The target is a bacterial cytochrome c.

Target sequence: MSKHFPITLSLLACTLLLGACSDAAKDTHPQQLVSQRVAIFKKMTQTLEPLGLVARGHKDYVKPVFVEGAQALKDLSGQPWAFFTADGNYPPTRAKPEAWSQAAEFKQAQDSYLANVDKLVAVAGSADLPSISAAVNDVEKSCKSCHQQFRNER

Starting nanobody, numbered sequentially rather than by an antibody scheme: QVQLAETGGGLVQPGGARTLSCAASESITRFFSHGWYRQAPGKPRELVAEILGDDFTWYGDSLKGRFTISRDNAANTVNLQMNNLAPEDTALYYCNAFRLNGGRTKSYWGQGTQVTVSS

A model of the two together, with the target as the first chain:
């Protein structure tokens, strides 16, 4: 019988610390800049999705509900940019380096998106489905355009 | 520190119904949104339902029509009504709250409540 059986139990106890090994994409920055902006972007996508279903005729337009969703999207849309500070480019970010090295272009994409969100809020209560659909599509297009320019795939 | 507590889990017969409730340590109206998520053994955590305000809701794709999320402002709870439960609904169910706070955001999670649908 090997005298190393207690060492095997010690290695098993080390494997019981799997929490440190299973969290491959943790944000260890003191201000958690990446985690914070990713959480906001995720909420923006989740909030936009039901509005998109209405725009495409897959969900009924209900004025108070749609207006609430459009306003919620506007409330979110101003929030992630504060987390793109100079030290904000670190793993696990999916932002391209161009978000910092091409700051003027990044700001222009942000402003275009925000202007489209403002247009969506302005028409959200109109009950004019063609105008609502166009405004949602413009928001979705500006999300896609910004992602193609400043976000790594996957 | 915000605390979330789930209740209402347990053993359920197939086809049965269950209401999960999430109590928060502060007013639920101070959060941007609330959600229910679930994790079955060996699977990633998945969205079940989310609610923003009183009426703006969305659901995970696999849960269409069987589950309803709602807010009860008087009880200070966010509830998940689950109907027609099947063994594939067996999971640990987590309450989530998301706070949006002008340059500070945070996601809060409960400890989870187990729902087991007998086969």
């Amino acid at each position: 019988m090997s005298k190393h059986f207690p060492i095997t139990l010690s290695l098993l106890a080390c494997t019981l610390l799997l929490g440190a090994c299973s969290d491959a994409a943790k944000d260890t920055h003191p201000q958690q800049l990446v985690s914070q902006r990713v959480a906001i972007f995720k909420k923006m996508t989740q909030t936009l999705e039901p509005l998109g279903l209405v725009a495409r005729g897959h969900k009924d337009y209900v004025k108070p509900v749609f207006v609430e969703g459009a306003q919620a999207l506007k409330d979110l849309s101003g929030q992630p940019w504060a987390f793109f500070t100079a030290d904000g480019n670190y793993p696990p970010t999916r932002a391209k380096p161009e978000a910092w090295s091409q700051a003027a272009e990044f700001k222009q994409a942000q402003d275009s998106y925000l202007a489209n969100v403002d247009k969506l809020v302005a028409v959200a209560g109109s009950a004019d489905l063609p105008s609502i659909s166009a405004a949602v599509n413009d928001v979705e297009k500006s999300c896609k355009s910004c992602h193609q320019q400043f976000r790594n795939e996957r | 520190q915000v605390q979330l507590a789930e209740t209402g889990g347990g053993l359920v017969q197939p086809g049965g119904a269950r209401t999960l409730s999430c109590a928060a340590s502060e007013s639920i109206t101070r959060f941007f949104s609330h959600g229910w998520y679930r994790q079955a053994p060996g699977k990633p955590r998945e969205l079940v339902a989310e609610i923003l305000g009183d009426d703006f809701t969305w659901y995970g794709d696999s849960l269409k029509g069987r589950f309803t999320i709602s807010r009860d402002n008087a009880a200070n709870t966010v509830n998940l009504q689950m109907n027609n439960l099947a063994p594939e609904d067996t999971a640990l169910y987590y309450c989530n709250a998301f706070r949006l706070n002008g340059g500070r955001t945070k996601s809060y999670w409960g400890q989870g409540t187990q729902v087991t649908v007998s086969s």

All structures and effects here were computed, not measured, with each outcome coming from a comparison of scores for predicted interfaces.

The first candidate changed the binder's Phe32 to Met and was far inferior by the score to the starting design, which served as the template. In CDR1, the phenyl ring had rested against the target's Ala72 and Leu76. Methionine yielded no reliable pose, suggesting that this nonpolar patch suited a rigid ring better than a flexible chain.

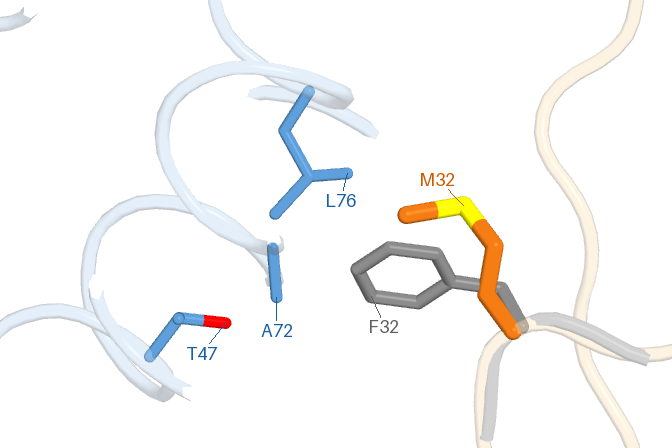
Phe32 to Met, overlaid on the template's pose near target Thr47, Ala72 and Leu76, with the old side chain gray, the new one orange and target residues blue. Here and below, any dashes link polar atoms that lie close in one sampled model; the discussion ignores those that don't recur across predictions.

Editing Thr105 to Met in CDR3 made predicted binding much weaker. Threonine had touched the target's Ile40 while its backbone hydrogen-bonded to Gln36. The variant could not be placed with confidence, perhaps because the longer side chain disturbed that close approach.

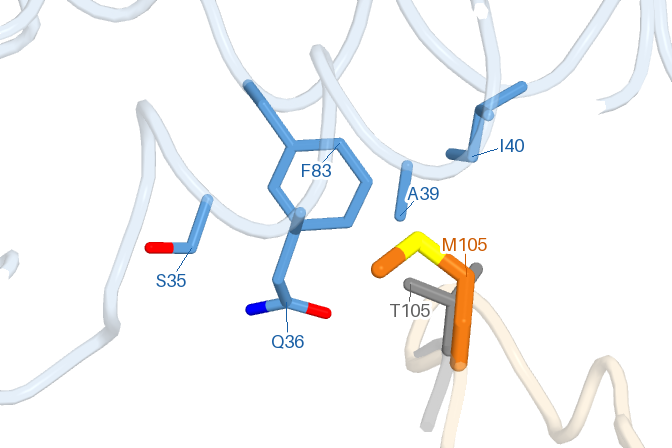
Thr105 to Met, with target Ser35, Gln36, Ala39, Ile40 and Phe83.

Asp54 to Lys, in CDR2, had a positive predicted effect. The aspartate had only grazed the target's Glu68, whereas Lys54 formed a backbone hydrogen bond to it. The binder's Phe56 and Thr57 also gained backbone bonds, to Glu68 and Lys59 respectively. No salt bridge appeared, so easing the repulsion between acids may have let the loop settle closer. This candidate became the template.

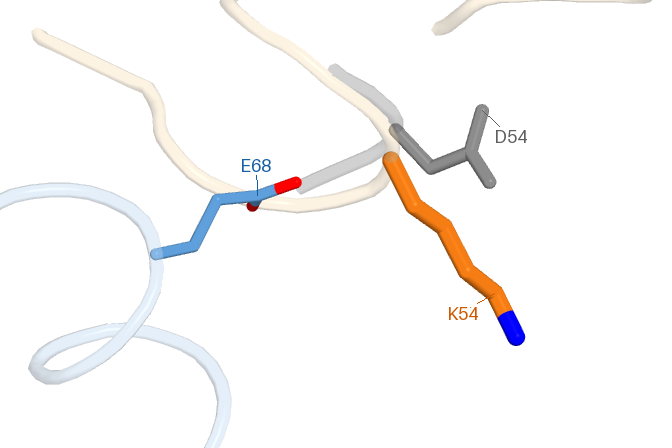
Asp54 to Lys, with target Glu68.

With Phe98 to Ile in CDR3, the design was far inferior by the score. The ring had lain against the target's Ala39 and Lys43, and no dependable pose emerged without it. A shorter, branched side chain probably could not replace that flat surface.

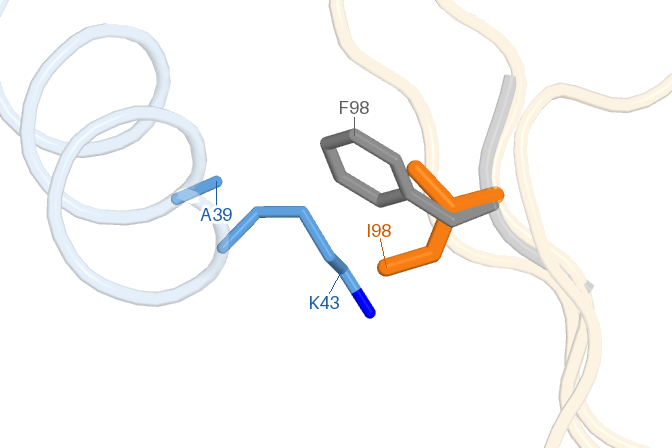
Phe98 to Ile, overlaid on the template's pose near target Ala39 and Lys43.

Predicted binding grew stronger with Asp55 to Gly. This CDR2 aspartate had only brushed the target's Val65 and Glu68. Now the backbones of Gly55 and Gly53 hydrogen-bonded to Glu68, and Lys54 leaned against it, plausibly because glycine let the turn wrap around the carboxylate. Binder Thr105 added a hydrogen bond to Gln36, although Phe32 lost contact with Lys43 and Thr57 lost its bond to Lys59. The edit joined Lys54 in the template.

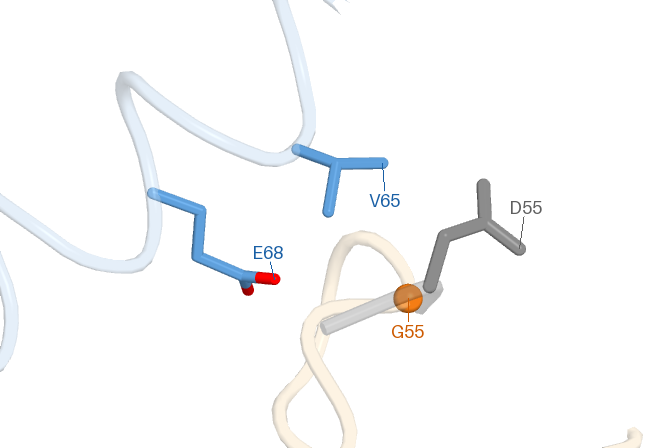
Asp55 to Gly, with target Val65 and Glu68.

Leu52 to Phe, also in CDR2, had a strongly negative predicted effect. Leucine had sat against the target's Glu68, but the ring met Ala72 instead and the pose shifted. Binder Gly53 lost its bond to Glu68, and Phe56 came away from Thr47 and Leu51. The extra bulk seemed to displace the loop, a cost not repaid by Phe98 regaining Ala39.

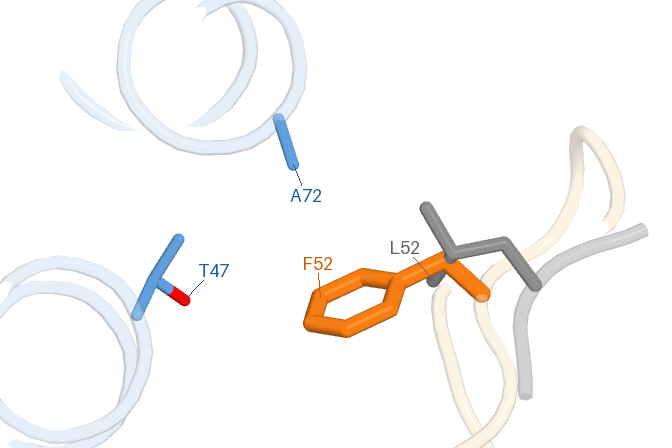
Leu52 to Phe, with the old binder overlaid on the new pose near target Thr47 and Ala72.

The candidate carrying Trp58 to Ile was inferior by the score. This CDR2 tryptophan had contacted the target's Gln46. Isoleucine touched both Gln46 and Pro50, but binder Leu52 lost Glu68. The broad indole may have helped position the rest of the loop.

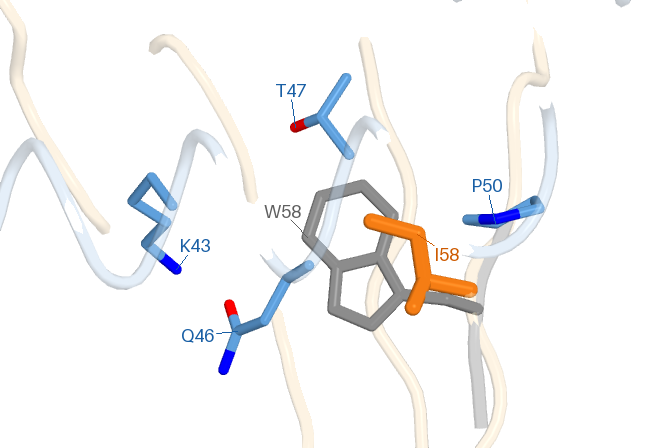
Trp58 to Ile, with target Lys43, Gln46, Thr47 and Pro50.

Leu52 to Arg left predicted binding much weaker. Leucine's contact with the target's Glu68 might have seemed an invitation for a salt bridge, yet no trustworthy pose was found. Together with the phenylalanine result, this suggested little room for anything larger than leucine.

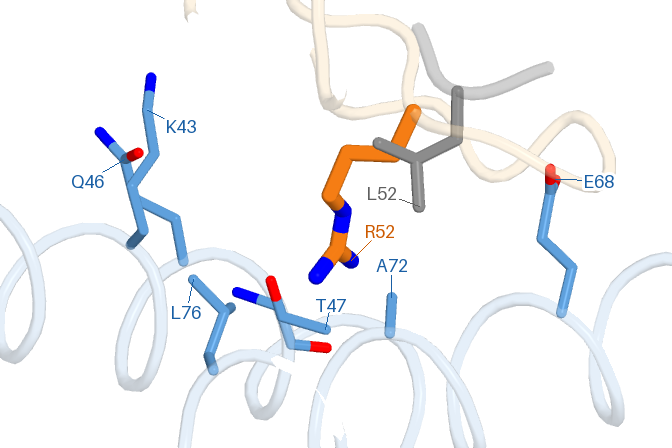
Leu52 to Arg, overlaid on the template's pose near target Lys43, Gln46, Thr47, Glu68, Ala72 and Leu76.

Changing Asn101 to Arg in CDR3 gave a design superior by the score. Asparagine had hardly reached the target's Gln79, arginine made no persistent contact, and neighboring Leu100 lost the target's Leu76. The contacts did not explain the gain. Arg101 was carried into the template alongside Lys54 and Gly55.

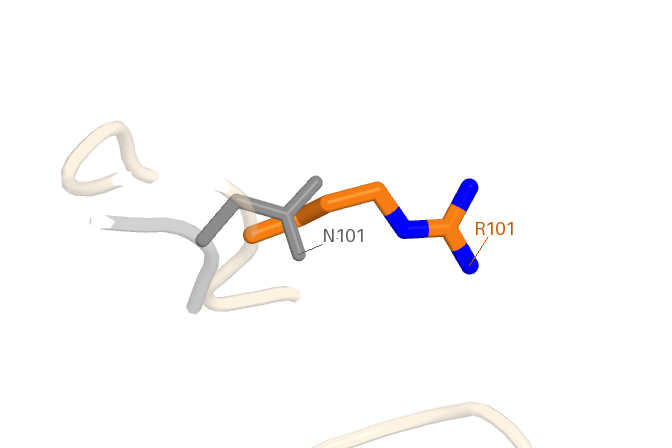
Asn101 to Arg, with no target residue close enough to draw.

The predicted effect of Phe98 to Gln was strongly negative. In this template the ring lay against the target's Lys43, and the polar replacement produced no credible pose. As with isoleucine, the likely problem was losing an aromatic face against the lysine's long side chain.

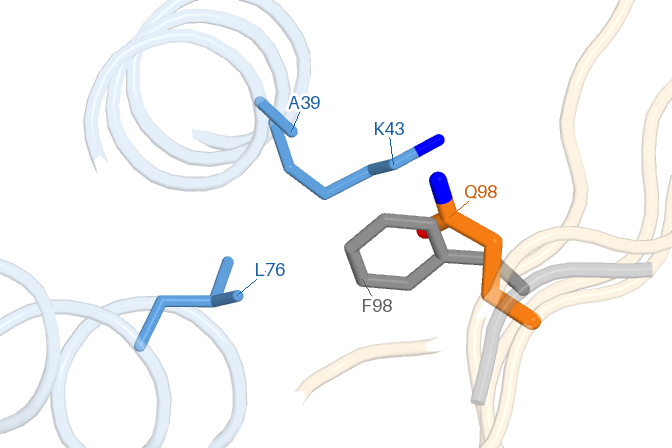
Phe98 to Gln, overlaid on the template's pose near target Ala39, Lys43 and Leu76.

Leu100 to Pro, in CDR3, weakened predicted binding. Proline kept leucine's contact with the target's Gln79 and added Leu76, while binder Phe98 and Arg101 picked up Ala39 and Gln79 respectively. However, Thr105 lost its backbone bond to Gln36, Arg104 switched its hydrogen bond from the backbone of Gln31 to that of Pro30, and Phe56 left Thr47. Proline's constrained backbone may have reshaped the loop at the expense of more useful contacts.

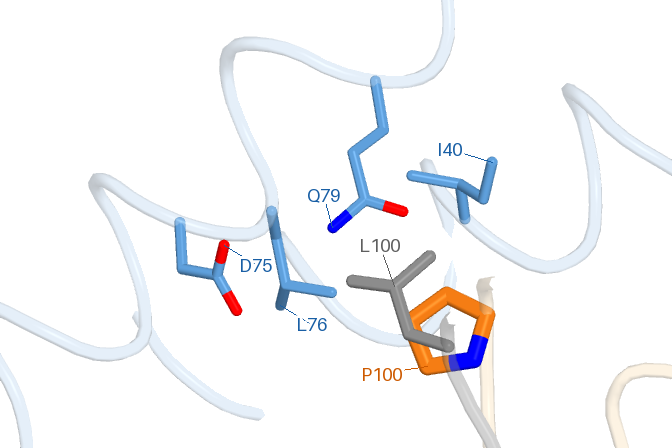
Leu100 to Pro, with target Ile40, Asp75, Leu76 and Gln79.

After Glu50 to Tyr in CDR2, the candidate was far inferior by the score. Glutamate had both pressed against the target's Lys43 and formed a salt bridge with it. The tyrosine variant had no convincing pose, consistent with a need for that charge pair, though added bulk could also have contributed.

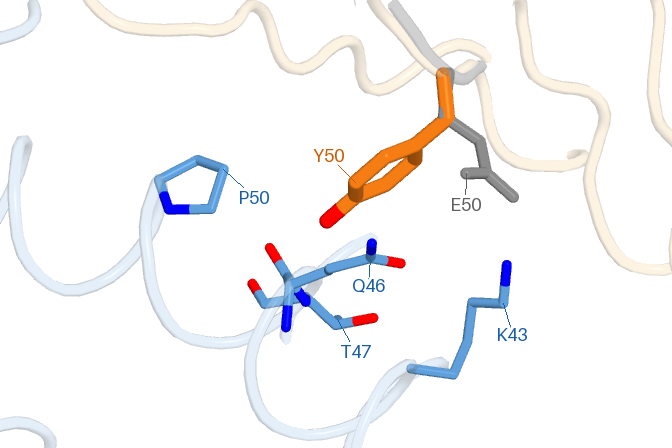
Glu50 to Tyr, overlaid on the template's pose near target Lys43, Gln46, Thr47 and Pro50.

Lys54 to Arg had a negative predicted effect. Both residues lay against the target's Glu68 and bonded to it through the backbone, so the contacts offered no explanation. Positive charge alone apparently did not account for lysine's advantage.

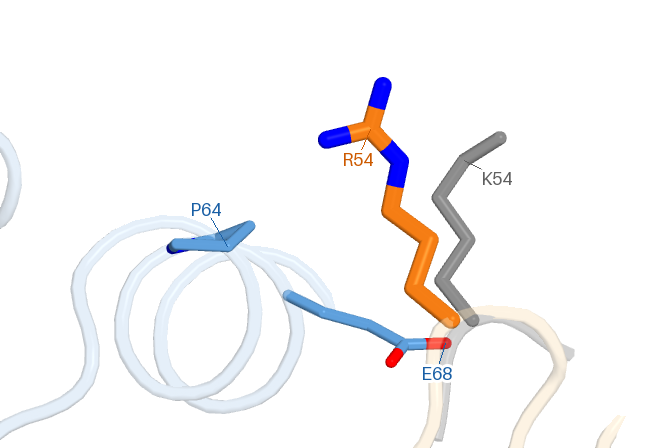
Lys54 to Arg, with target Pro64 and Glu68.

Predicted binding was much weaker for Thr105 to Leu. Leucine kept contact with the target's Ile40 and reached Lys43, but threonine's hydrogen bonds to Gln36 disappeared. Binder Arg104 also lost its bond to Gln31, while Leu100 gained Asp75. Nonpolar contact seemed a poor substitute for the polar anchoring of this loop.

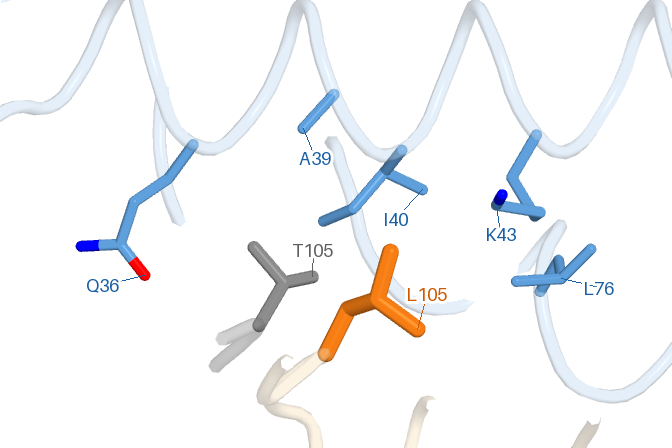
Thr105 to Leu, with target Gln36, Ala39, Ile40, Lys43 and Leu76.

Trp58 to Ile, now made in the template containing Arg101, was inferior by the score. Here tryptophan spanned the target's Lys43, Gln46 and Pro50, whereas isoleucine reached only Gln46. Binder Leu47 also met Gln46, but Arg104 lost its bond to Gln31. Both results pointed to a preference for the large ring.

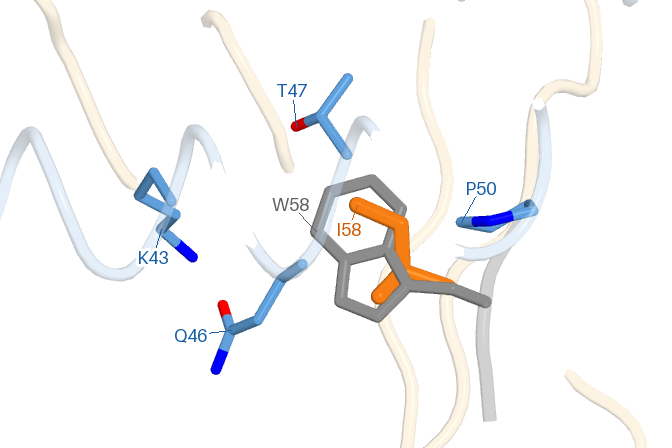
Trp58 to Ile, with target Lys43, Gln46, Thr47 and Pro50.

For Ser33 to Phe in CDR1, the predicted effect was strongly negative. Serine had scarcely touched the target's Lys43. The ring made firm contact there, and binder Phe32 gained Asp75, but Gly55 lost its bond to Glu68, Phe56 stopped resting against Glu68, and Arg104 lost its bond to Gln31. The ring may have wedged the other loops out of position.

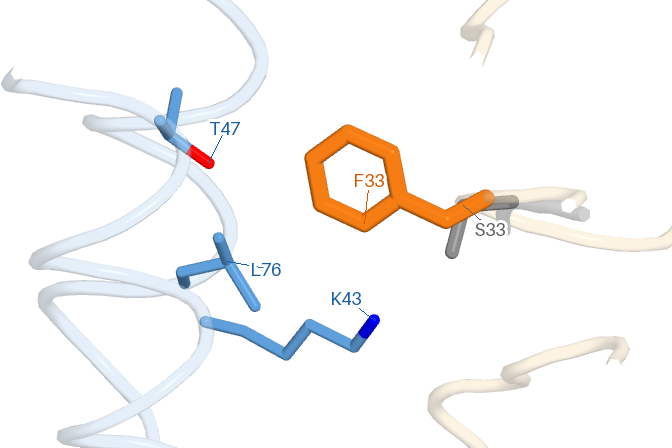
Ser33 to Phe, with target Lys43, Thr47 and Leu76.

Thr105 to Tyr gave weaker predicted binding. Tyrosine covered the target's Gln36, Ala39 and Ile40, and binder Leu100 regained Leu76, but the hydrogen bonds from position 105 to Gln36 and from Arg104 to Gln31 were gone. The broader coverage may have softened the loss relative to methionine and leucine, yet all three results suggested that a small polar residue fitted best.

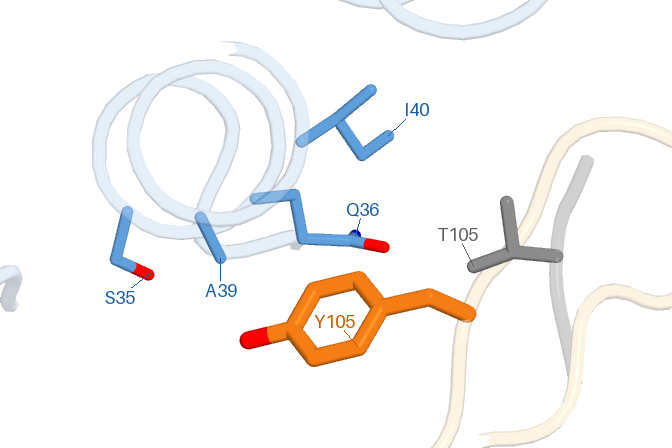
Thr105 to Tyr, with target Ser35, Gln36, Ala39 and Ile40.

Gly55 to Glu left predicted binding essentially unchanged, and the template was kept. Glutamate only skimmed the target's Val65 and Glu68. The backbone bonds from positions 53 and 55 to Glu68 vanished, as did Lys54's and Phe56's packing against it, while Leu52 gained Ala72. The contacts did not explain the tie, which cautioned against attributing glycine's earlier gain solely to those bonds or to removing a negative charge.

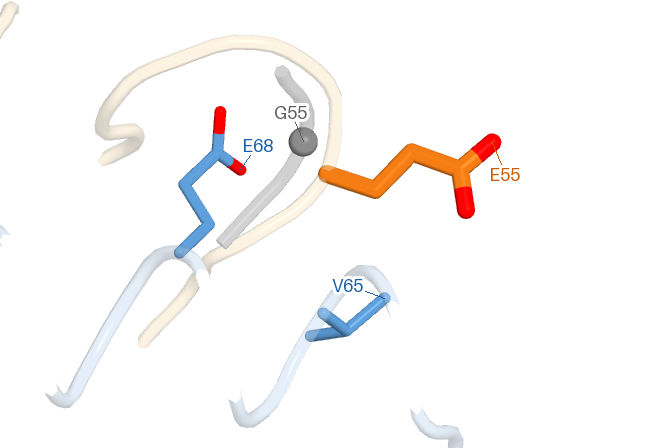
Gly55 to Glu, with target Val65 and Glu68.

The best design combined Asp54 to Lys, Asp55 to Gly and Asn101 to Arg. It was far superior to the start by the score, and its interface was predicted with confidence.

Final sequence: QVQLAETGGGLVQPGGARTLSCAASESITRFFSHGWYRQAPGKPRELVAEILGKGFTWYGDSLKGRFTISRDNAANTVNLQMNNLAPEDTALYYCNAFRLRGGRTKSYWGQGTQVTVSS

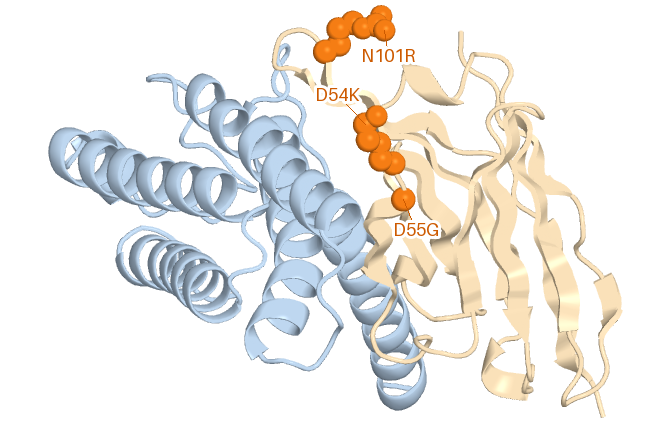
The whole final complex, with the target pale blue, the binder pale orange and side chains that differ from the start as orange spheres.

Against this largely helical site, the predictions favor aromatic side chains at three tested binder positions: Phe32 on the target's Ala72 and Leu76, Phe98 on Lys43, and Trp58 across Lys43, Gln46 and Pro50. Binder Phe56 covered a broad patch from Thr47 to Leu51 and Val65 to Gly69, though it was never edited.

They also favor an acid at binder position 50 to pair with the target's Lys43, and a CDR2 turn that offers its backbone to Glu68, with Leu52, Lys54 and Gly55, although glutamate did about as well at 55. In CDR3, they prefer small, polar Thr105 at the target's Gln36 and Ile40, with Arg104 bonded to Gln31 and Leu100 against Gln79. Arg101 helped for no visible reason. Framework Asp61 remained near the target's like-charged Glu49, a possible liability that went untested.

The predictions disfavor aspartate at binder positions 54 and 55, arginine at 54, proline at 100, extra bulk at 33, 52 or 105, and giving up the salt bridge or the tested rings. New contacts at an edited residue were often poor compensation for disturbing those that its neighbors already made.